# Reshaping a minibinder interface, one mutant at a time

Our target was the transcription-repair-coupling factor C-terminal domain-containing protein from an unclassified Mesorhizobium.

Target sequence: MLTAAARFHELGLDEHMKERGDDRSISEPAINLEFSGAFPSDYVPDATVRLNLYSRLQRFERAAEIDAFADELEDRFGAPPPETIMLIELARLKQAAAGAGIVRIGAGPAAIAIELAKLDSKLLARLQKHPDCSPREDRVIFKIATTPGPGRLRAARKLVDLCRAATT

Starting minibinder: SEDEELLEEVWQSSEEEREVALEQLKVIARAAFKRAEKNGIPLEEVAEIYKKARKKIEKNPNAAYEAMEIFSAEFEILLKKAKKKKKQ

Predicted complex (target, then binder):
């Protein structure tokens, strides 16, 4: 007879877990561009299949795996809806960011910011050549006006690619 | 400086989005708890899928919609199991 709210509280689910430090893992960068994606139920009706697809996408480490997965989706379910396109493109961004040593990406209306695991002298020299880039310790600000959506994703990808180009 | 203020605004927006997403997840989870009680689903099973979704949002607020979709799909499976047991 306890209310759902009372049971929720008894299980300790009302409290936020303390943030377990910034998630600065290179293998799983934290990305917030203020938009996201999904597999909608009218594109993939079976919940078990949707869960499998999410699990697979989360595990991919190489661009070729994401490419093959995107081809599979189209073969199995037809042309993906915009939400699924964005989910795939965010996965591509995450993979590219991990390869560049980026641990966090954020965005606002006037800038995109990244946090790097390590900002070495080669990368610093490259970033300083770009007047819109402002490296600060382990962070880089890319001064570009964007709104949430594909344009912001393209801008974030350009910044990530710039960081990747510094690696030998 | 201007650059430092801009950086702080970006990160503050990300932190605020995390908190909003966590509250939205709590609303969805509380509704699922009520439905679990009505359908005889062990509340511990709902708590487990809630905790997974919460961790995903805490690590990456951009994944909030995805995390809530995963929670809903996992709960849908729990509901189907409970309804099959009633028919037996």
């Amino acid at each position: 007879m306890l209310t759902a709210a009372a049971r929720f509280h008894e299980l300790g689910l009302d409290e936020h877990m303390k943030e377990r430090g910034d998630d600065r893992s290179i293998s799983e960068p934290a990305i917030n561009l203020e938009f996201s994606g999904a597999f909608p139920s009218d594109y993939v009706p079976d919940a078990t299949v949707r869960l499998n697809l999410y699990s697979r996408l989360q595990r991919f480490e190489r661009a070729a795996e994401i490419d093959a997965f995107a081809d599979e989706l189209e073969d199995r379910f037809g042309a993906p809806p915009p939400e699924t396109i964005m989910l795939i493109e965010l996965a591509r961004l995450k993979q590219a960011a991990a390869g560049a040593g980026i641990v966090r990406i954020g965005a606002g209306p006037a800038a995109i910011a990244i946090e790097l695991a390590k900002l070495d002298s080669k990368l610093l020299a490259r970033l300083q050549k770009h007047p819109d880039c402002s490296p600060r310790e382990d962070r880089v600000i890319f001064k570009i006006a964007t709104t949430p959506g594909p344009g912001r994703l393209r801008a974030a990808r350009k910044l990530v690619d710039l960081c990747r180009a510094a690696t030998t | 400086s201007e650059d430092e203020e801009l950086l702080e605004e970006v990160w503050q927006s990300s932190e605020e989005e995390r908190e909003v997403a966590l509250e939205q997840l709590k609303v969805i989870a509380r509704a699922a708890f009520k439905r679990a009680e009505k359908n005889g689903i062990p509340l511990e099973e709902v708590a487990e899928i809630y905790k997974k979704a919460r961790k995903k949002i805490e690590k990456n607020p951009n994944a909030a919609y995805e995390a809530m979709e995963i929670f809903s799909a996992e709960f849908e499976i729990l509901l189907k199991k409970a309804k099959k047991k009633k028919k037996q």

All the structures and binding effects that follow came from computation, not measurement.

## The first helix and its neighbours

We begin with S14E and A47P, in the binder's first and second helices. With these substitutions, predicted binding came out stronger than for the starting design. Glu14 traded serine's hydrogen bond to target Asn32 for a salt bridge with target Arg104, while Pro47 settled against target Leu11 and Leu13, which alanine had only grazed. Either could have helped, and the pair became the running best.

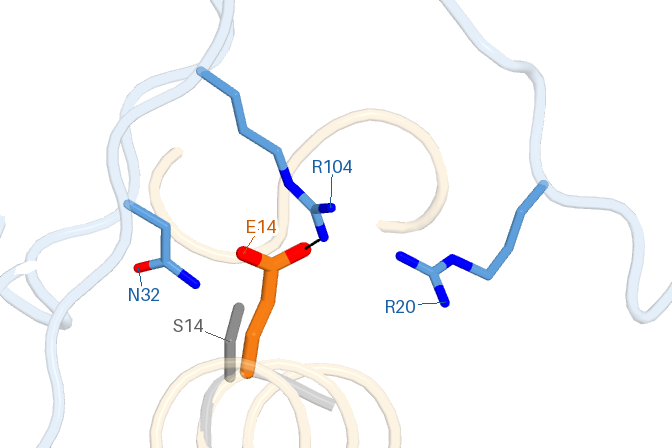
S14E near target Arg20, Asn32 and Arg104, with the old side chain gray, the new one orange and target residues blue. The close-ups each come from a single predicted structure, whose polar contacts are dashed; the text counts only contacts that most of the models share.

Next came Y65W and E76P in the third helix, and this mutant was predicted to bind far worse. Trp65 lost tyrosine's packing against target Gly37 and Ala38, and Pro76 gave up a salt bridge to target Arg50. Proline may also have disturbed the helix, since it lacks a backbone amide hydrogen.

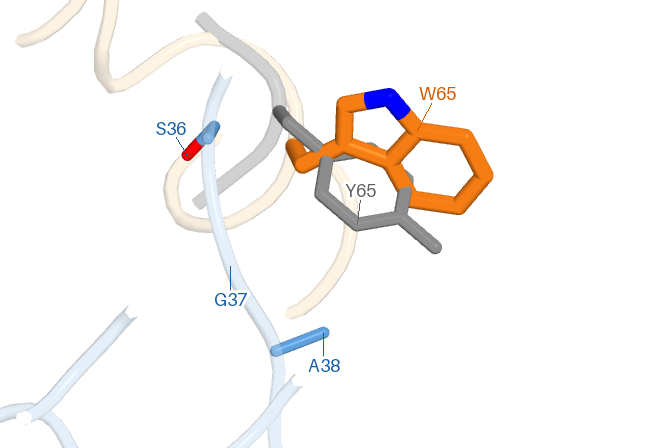
Y65W beside target Ser36, Gly37 and Ala38.

After D3E, V10N and E17L in the first helix, the modelled interface was plausibly much less stable. Glu3 lost aspartate's links to target Ser134 and Lys143, polar Asn10 kept only target Ala107 from valine's patch, and Leu17 let go of target Asn32 and Glu34. Any of these losses could have mattered.

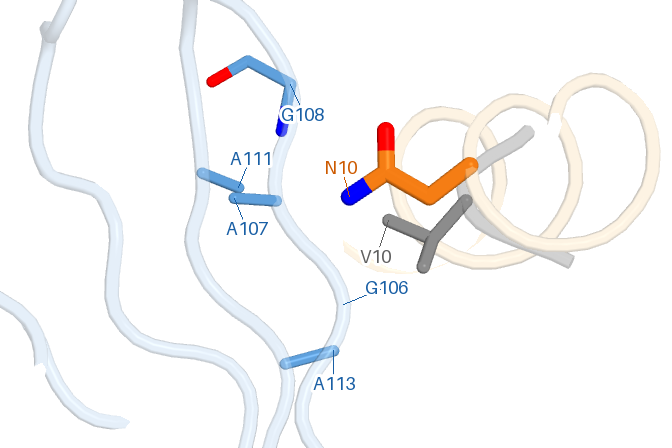
V10N against target Gly106, Ala107 and Ala113.

With L7Y, V10I and N62S, computed binding came out stronger than for the running best. Tyr7 spread across target Ala113, Arg139 and Ile141 and hydrogen-bonded to Glu115, while Ile10 covered target Gly106, Ala107 and Ala111. In the binder's loop, Ser62 lost asparagine's hydrogen bonds. Better coverage of the target's strands may explain the gain, though no substitution was tested alone. All three were carried forward.

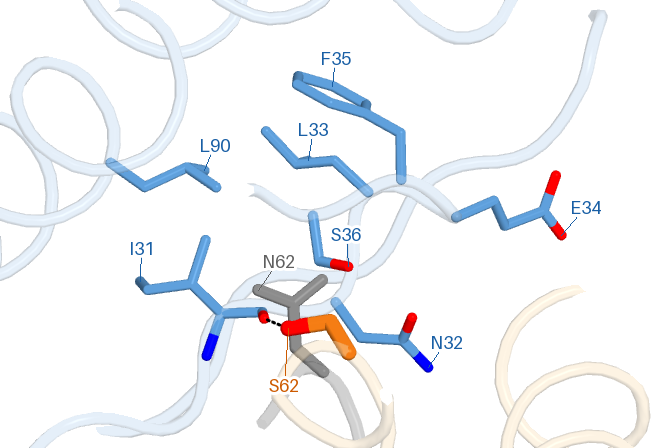
N62S beside the target stretch from Ile31 to Ser36.

## The target's long loop and strands

When R54K was made in the second helix, the binder was expected to bind worse. Arginine had hydrogen-bonded to the backbone of target Glu15 and rested against His16, whereas lysine merely brushed target Met17. In this setting, the shorter side chain apparently could not replace those contacts.

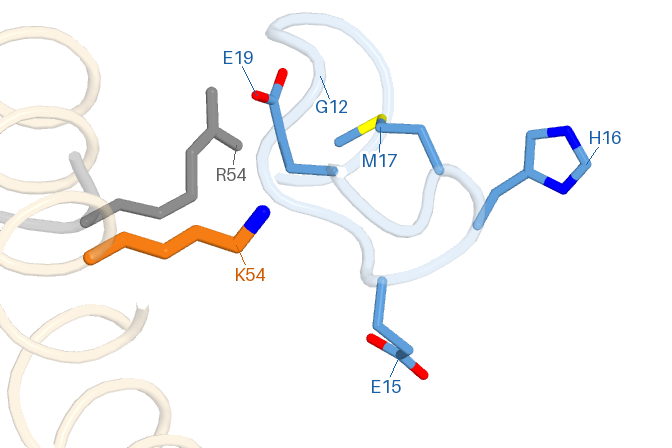
R54K near target Glu15, His16 and Met17.

After I10G, E14Y and K56D, the predicted interface was plausibly far less stable. The binder could not be placed reliably, so we cannot describe new contacts. We can only infer that removing Ile10's packing and Glu14's salt bridge to target Arg104 was costly, especially as glycine also tends to loosen helices.

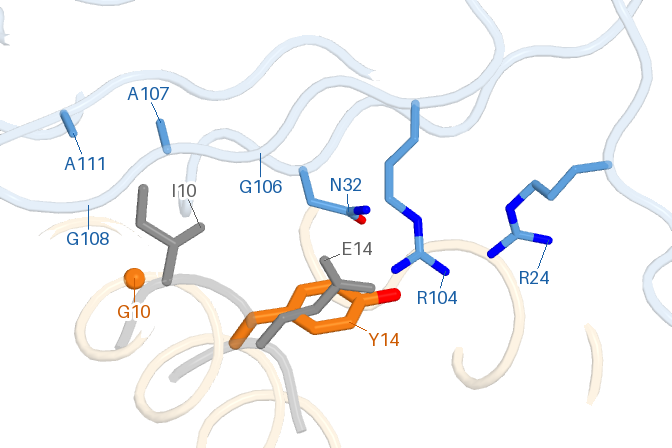
I10G and E14Y with target Asn32, Arg104, Gly106 and Ala107.

With R18I in the first helix, modelled binding came out weaker than for the running best. Arginine had sat near the like charge of target Arg24, and isoleucine instead leaned on target Arg20. You might expect that to help, so the contacts do not explain this result.

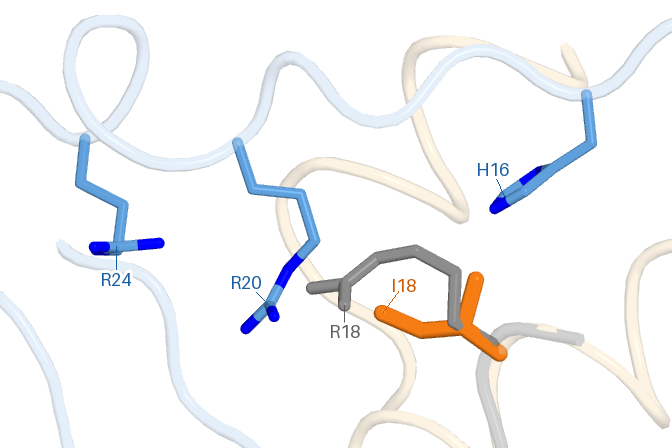
R18I among target His16, Arg20 and Arg24.

Given Y7D and W11R, the binder was predicted to hold its target less well. Asp7 formed a salt bridge with target Arg139 but lost the hydrogen bond to target Glu115. Arg11 abandoned tryptophan's patch on target Arg104, Ile105, Gly106 and Ala113, and brought positive charge near Arg139. This suggests that broad aromatic rings suited these strands better than charges did.

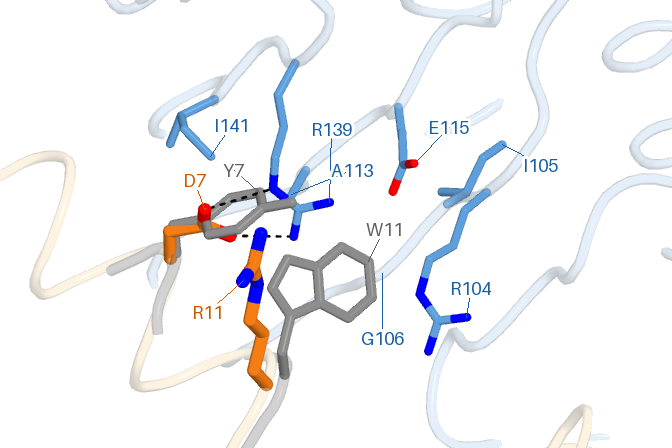
Y7D and W11R over target Arg104, Ala113, Glu115 and Arg139.

## The binder's loop and the surrounding helices

The computed interface after S62L was plausibly much less stable. Serine had sat against target Asn32, while leucine touched target Ile31, Ser36 and Leu90 instead. Because this substitution came alone, it is good evidence against leucine here, perhaps because a bulky hydrophobic group fits poorly beside the target's polar backbone.

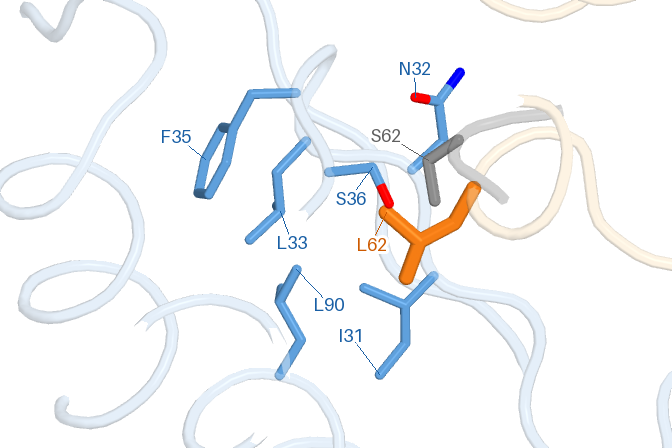
S62L near target Ile31, Asn32, Ser36 and Leu90.

With K26R in the first helix, predicted binding came out about equal to the running best. Arginine lost lysine's hydrogen bond to the backbone of target Asp14 and only skimmed target Phe8. Elsewhere, binder Glu14 gained a hydrogen bond to target Asn32, which may have compensated. Lys26 stayed.

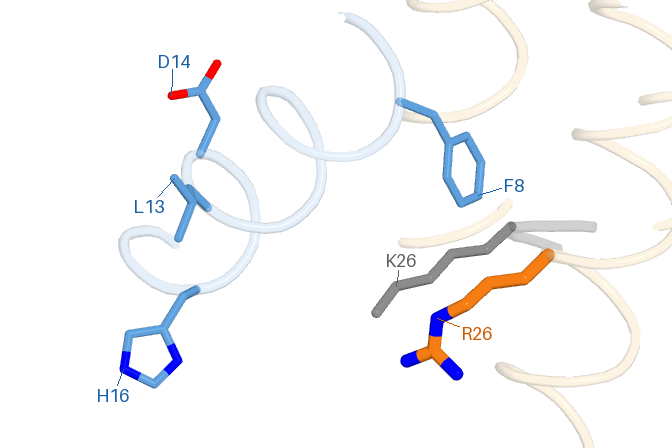
K26R beside target Phe8 and Asp14.

When E66Y was made in the third helix, the binder was expected to bind worse. Both side chains lay against target Tyr54, but farther away, binder Ala29 and Arg30 lost contact with target Phe8. The larger ring may have shifted how the binder sat, although other contacts formed too.

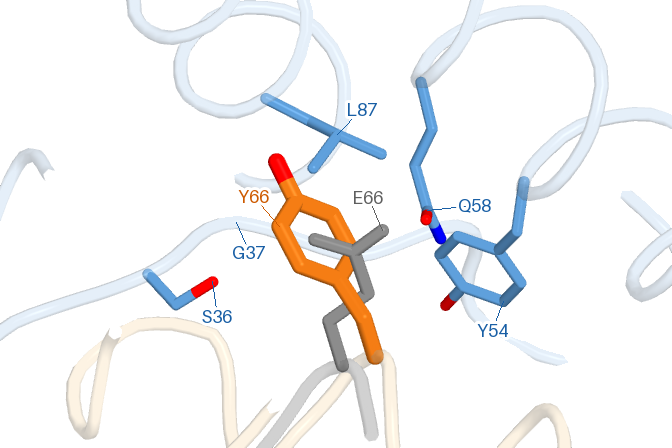
E66Y near target Tyr54 and Leu87.

After E69M, one turn along that helix, the modelled interface was plausibly more stable. Glutamate had scarcely reached target Ala38 and Tyr54, whereas methionine nestled against Ala38. A flexible, nonpolar side chain probably suited this hydrophobic spot better than a charge. Although binder Glu4 lost its salt bridge to target Arg139, this mutant became the running best.

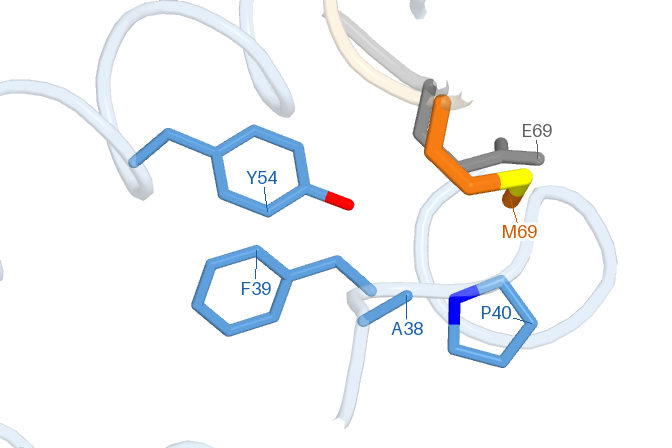
E69M beside target Ala38, Phe39, Pro40 and Tyr54.

## The target's helices and adjoining loops

With R30L and A63Q, computed binding came out about level with the running best. Leu30 kept contact with target Phe8 and added Ala5, but lost the salt bridge to target Asp14, perhaps an even trade. In the binder's loop, Gln63 made as little contact with target Ser36 as alanine had. Neither substitution was kept.

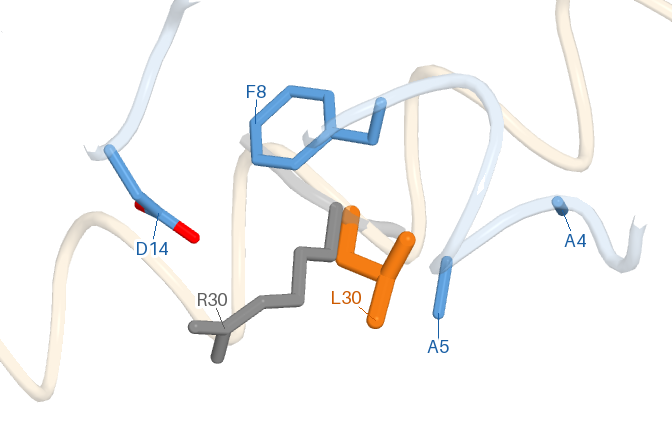
R30L near target Ala5, Phe8 and Asp14.

Given R54Y and E66K, the binder was predicted to bind about equally well. Its new tyrosine exchanged a salt bridge with target Glu19 for packing against target His16 and Met17, plus a hydrogen bond to the latter's backbone. Lys66 still lay against target Tyr54 and Leu87, suggesting that its charge mattered little. The running best stood.

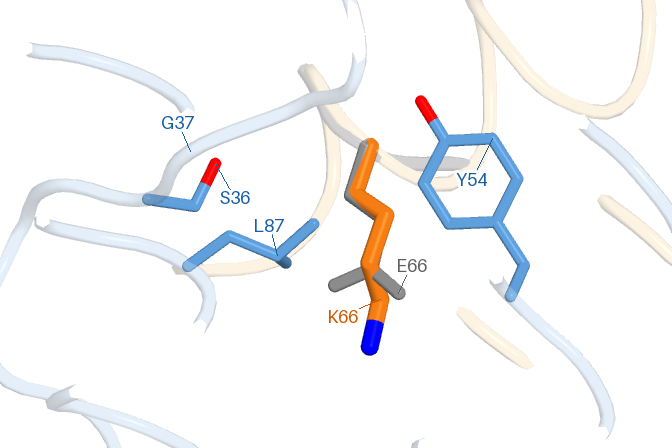
E66K against target Tyr54 and Leu87.

After E14N, E17Q and S62Y, the predicted interface was plausibly far less stable. Asn14 lost the salt bridge to target Arg104, and Gln17 made no lasting contact. In the running best, Ser62 had hydrogen-bonded to the backbone of target Leu33 and Glu34, and through its own backbone to target Ser36. Tyr62 lost those bonds, again hinting that bulk was unwelcome, though the blame cannot be divided.

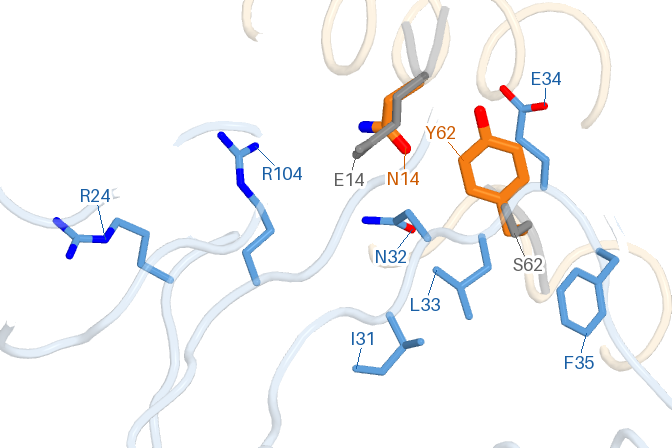
S62Y and E14N with target Asn32, Leu33, Glu34 and Arg104.

With R54K, N60S and E66K, modelled binding came out about equal to the running best, which was retained. Lys54 touched target His16 instead of pairing with target Glu19. Ser60 kept the hydrogen bond to target Ile31's backbone and added one to Asn32, while Lys66 preserved glutamate's packing. Since R54K alone had hurt, its companions or the newer background may have offset the cost.

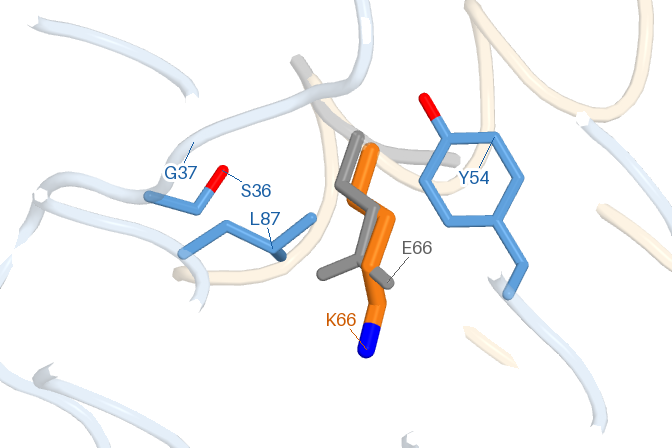
E66K with target Ser36, Gly37, Tyr54 and Leu87.

## The whole interface

The best design overall carried L7Y, V10I, S14E, A47P, N62S and E69M. It was predicted to bind far better than the start, with a confidently modelled interface.

Final sequence: SEDEELYEEIWQSEEEEREVALEQLKVIARAAFKRAEKNGIPLEEVPEIYKKARKKIEKNPSAAYEAMMIFSAEFEILLKKAKKKKKQ

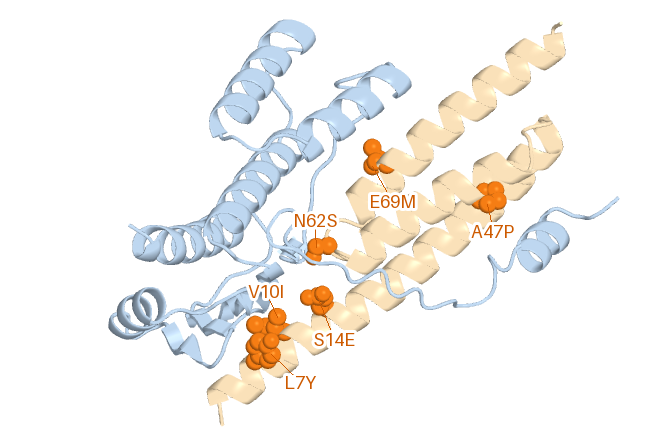
The final complex, with the target pale blue, the binder pale orange and side chains that differ from the start as orange spheres.

So what did this target want? Along the binder's first helix, the predictions favored aromatic rings at positions 7 and 11 and a branched hydrophobic residue at 10, covering the target's strands. Acidic residues at 3 and 14 flanked that patch, pairing with target Lys143 and Arg104. Those preferences rest on combined substitutions, so individual contributions remain uncertain.

Elsewhere, the predictions favored a small polar residue at binder position 62, beside the target's backbone, and methionine at 69, against target Ala38. The best design also placed Tyr65 on that alanine, Phe33 and Pro47 on the hydrophobic patch around target Leu13, and Glu76 opposite target Arg50.

Binder positions 26 and 30 tolerated some change, as did 54 and 66 in certain combinations. Taken singly, isoleucine at 18, lysine at 54 and tyrosine at 66 were disfavored. Above all, the predictions argued against bulk at 62, and against combinations that stripped the hydrophobic side chain from 10 or put proline at 76.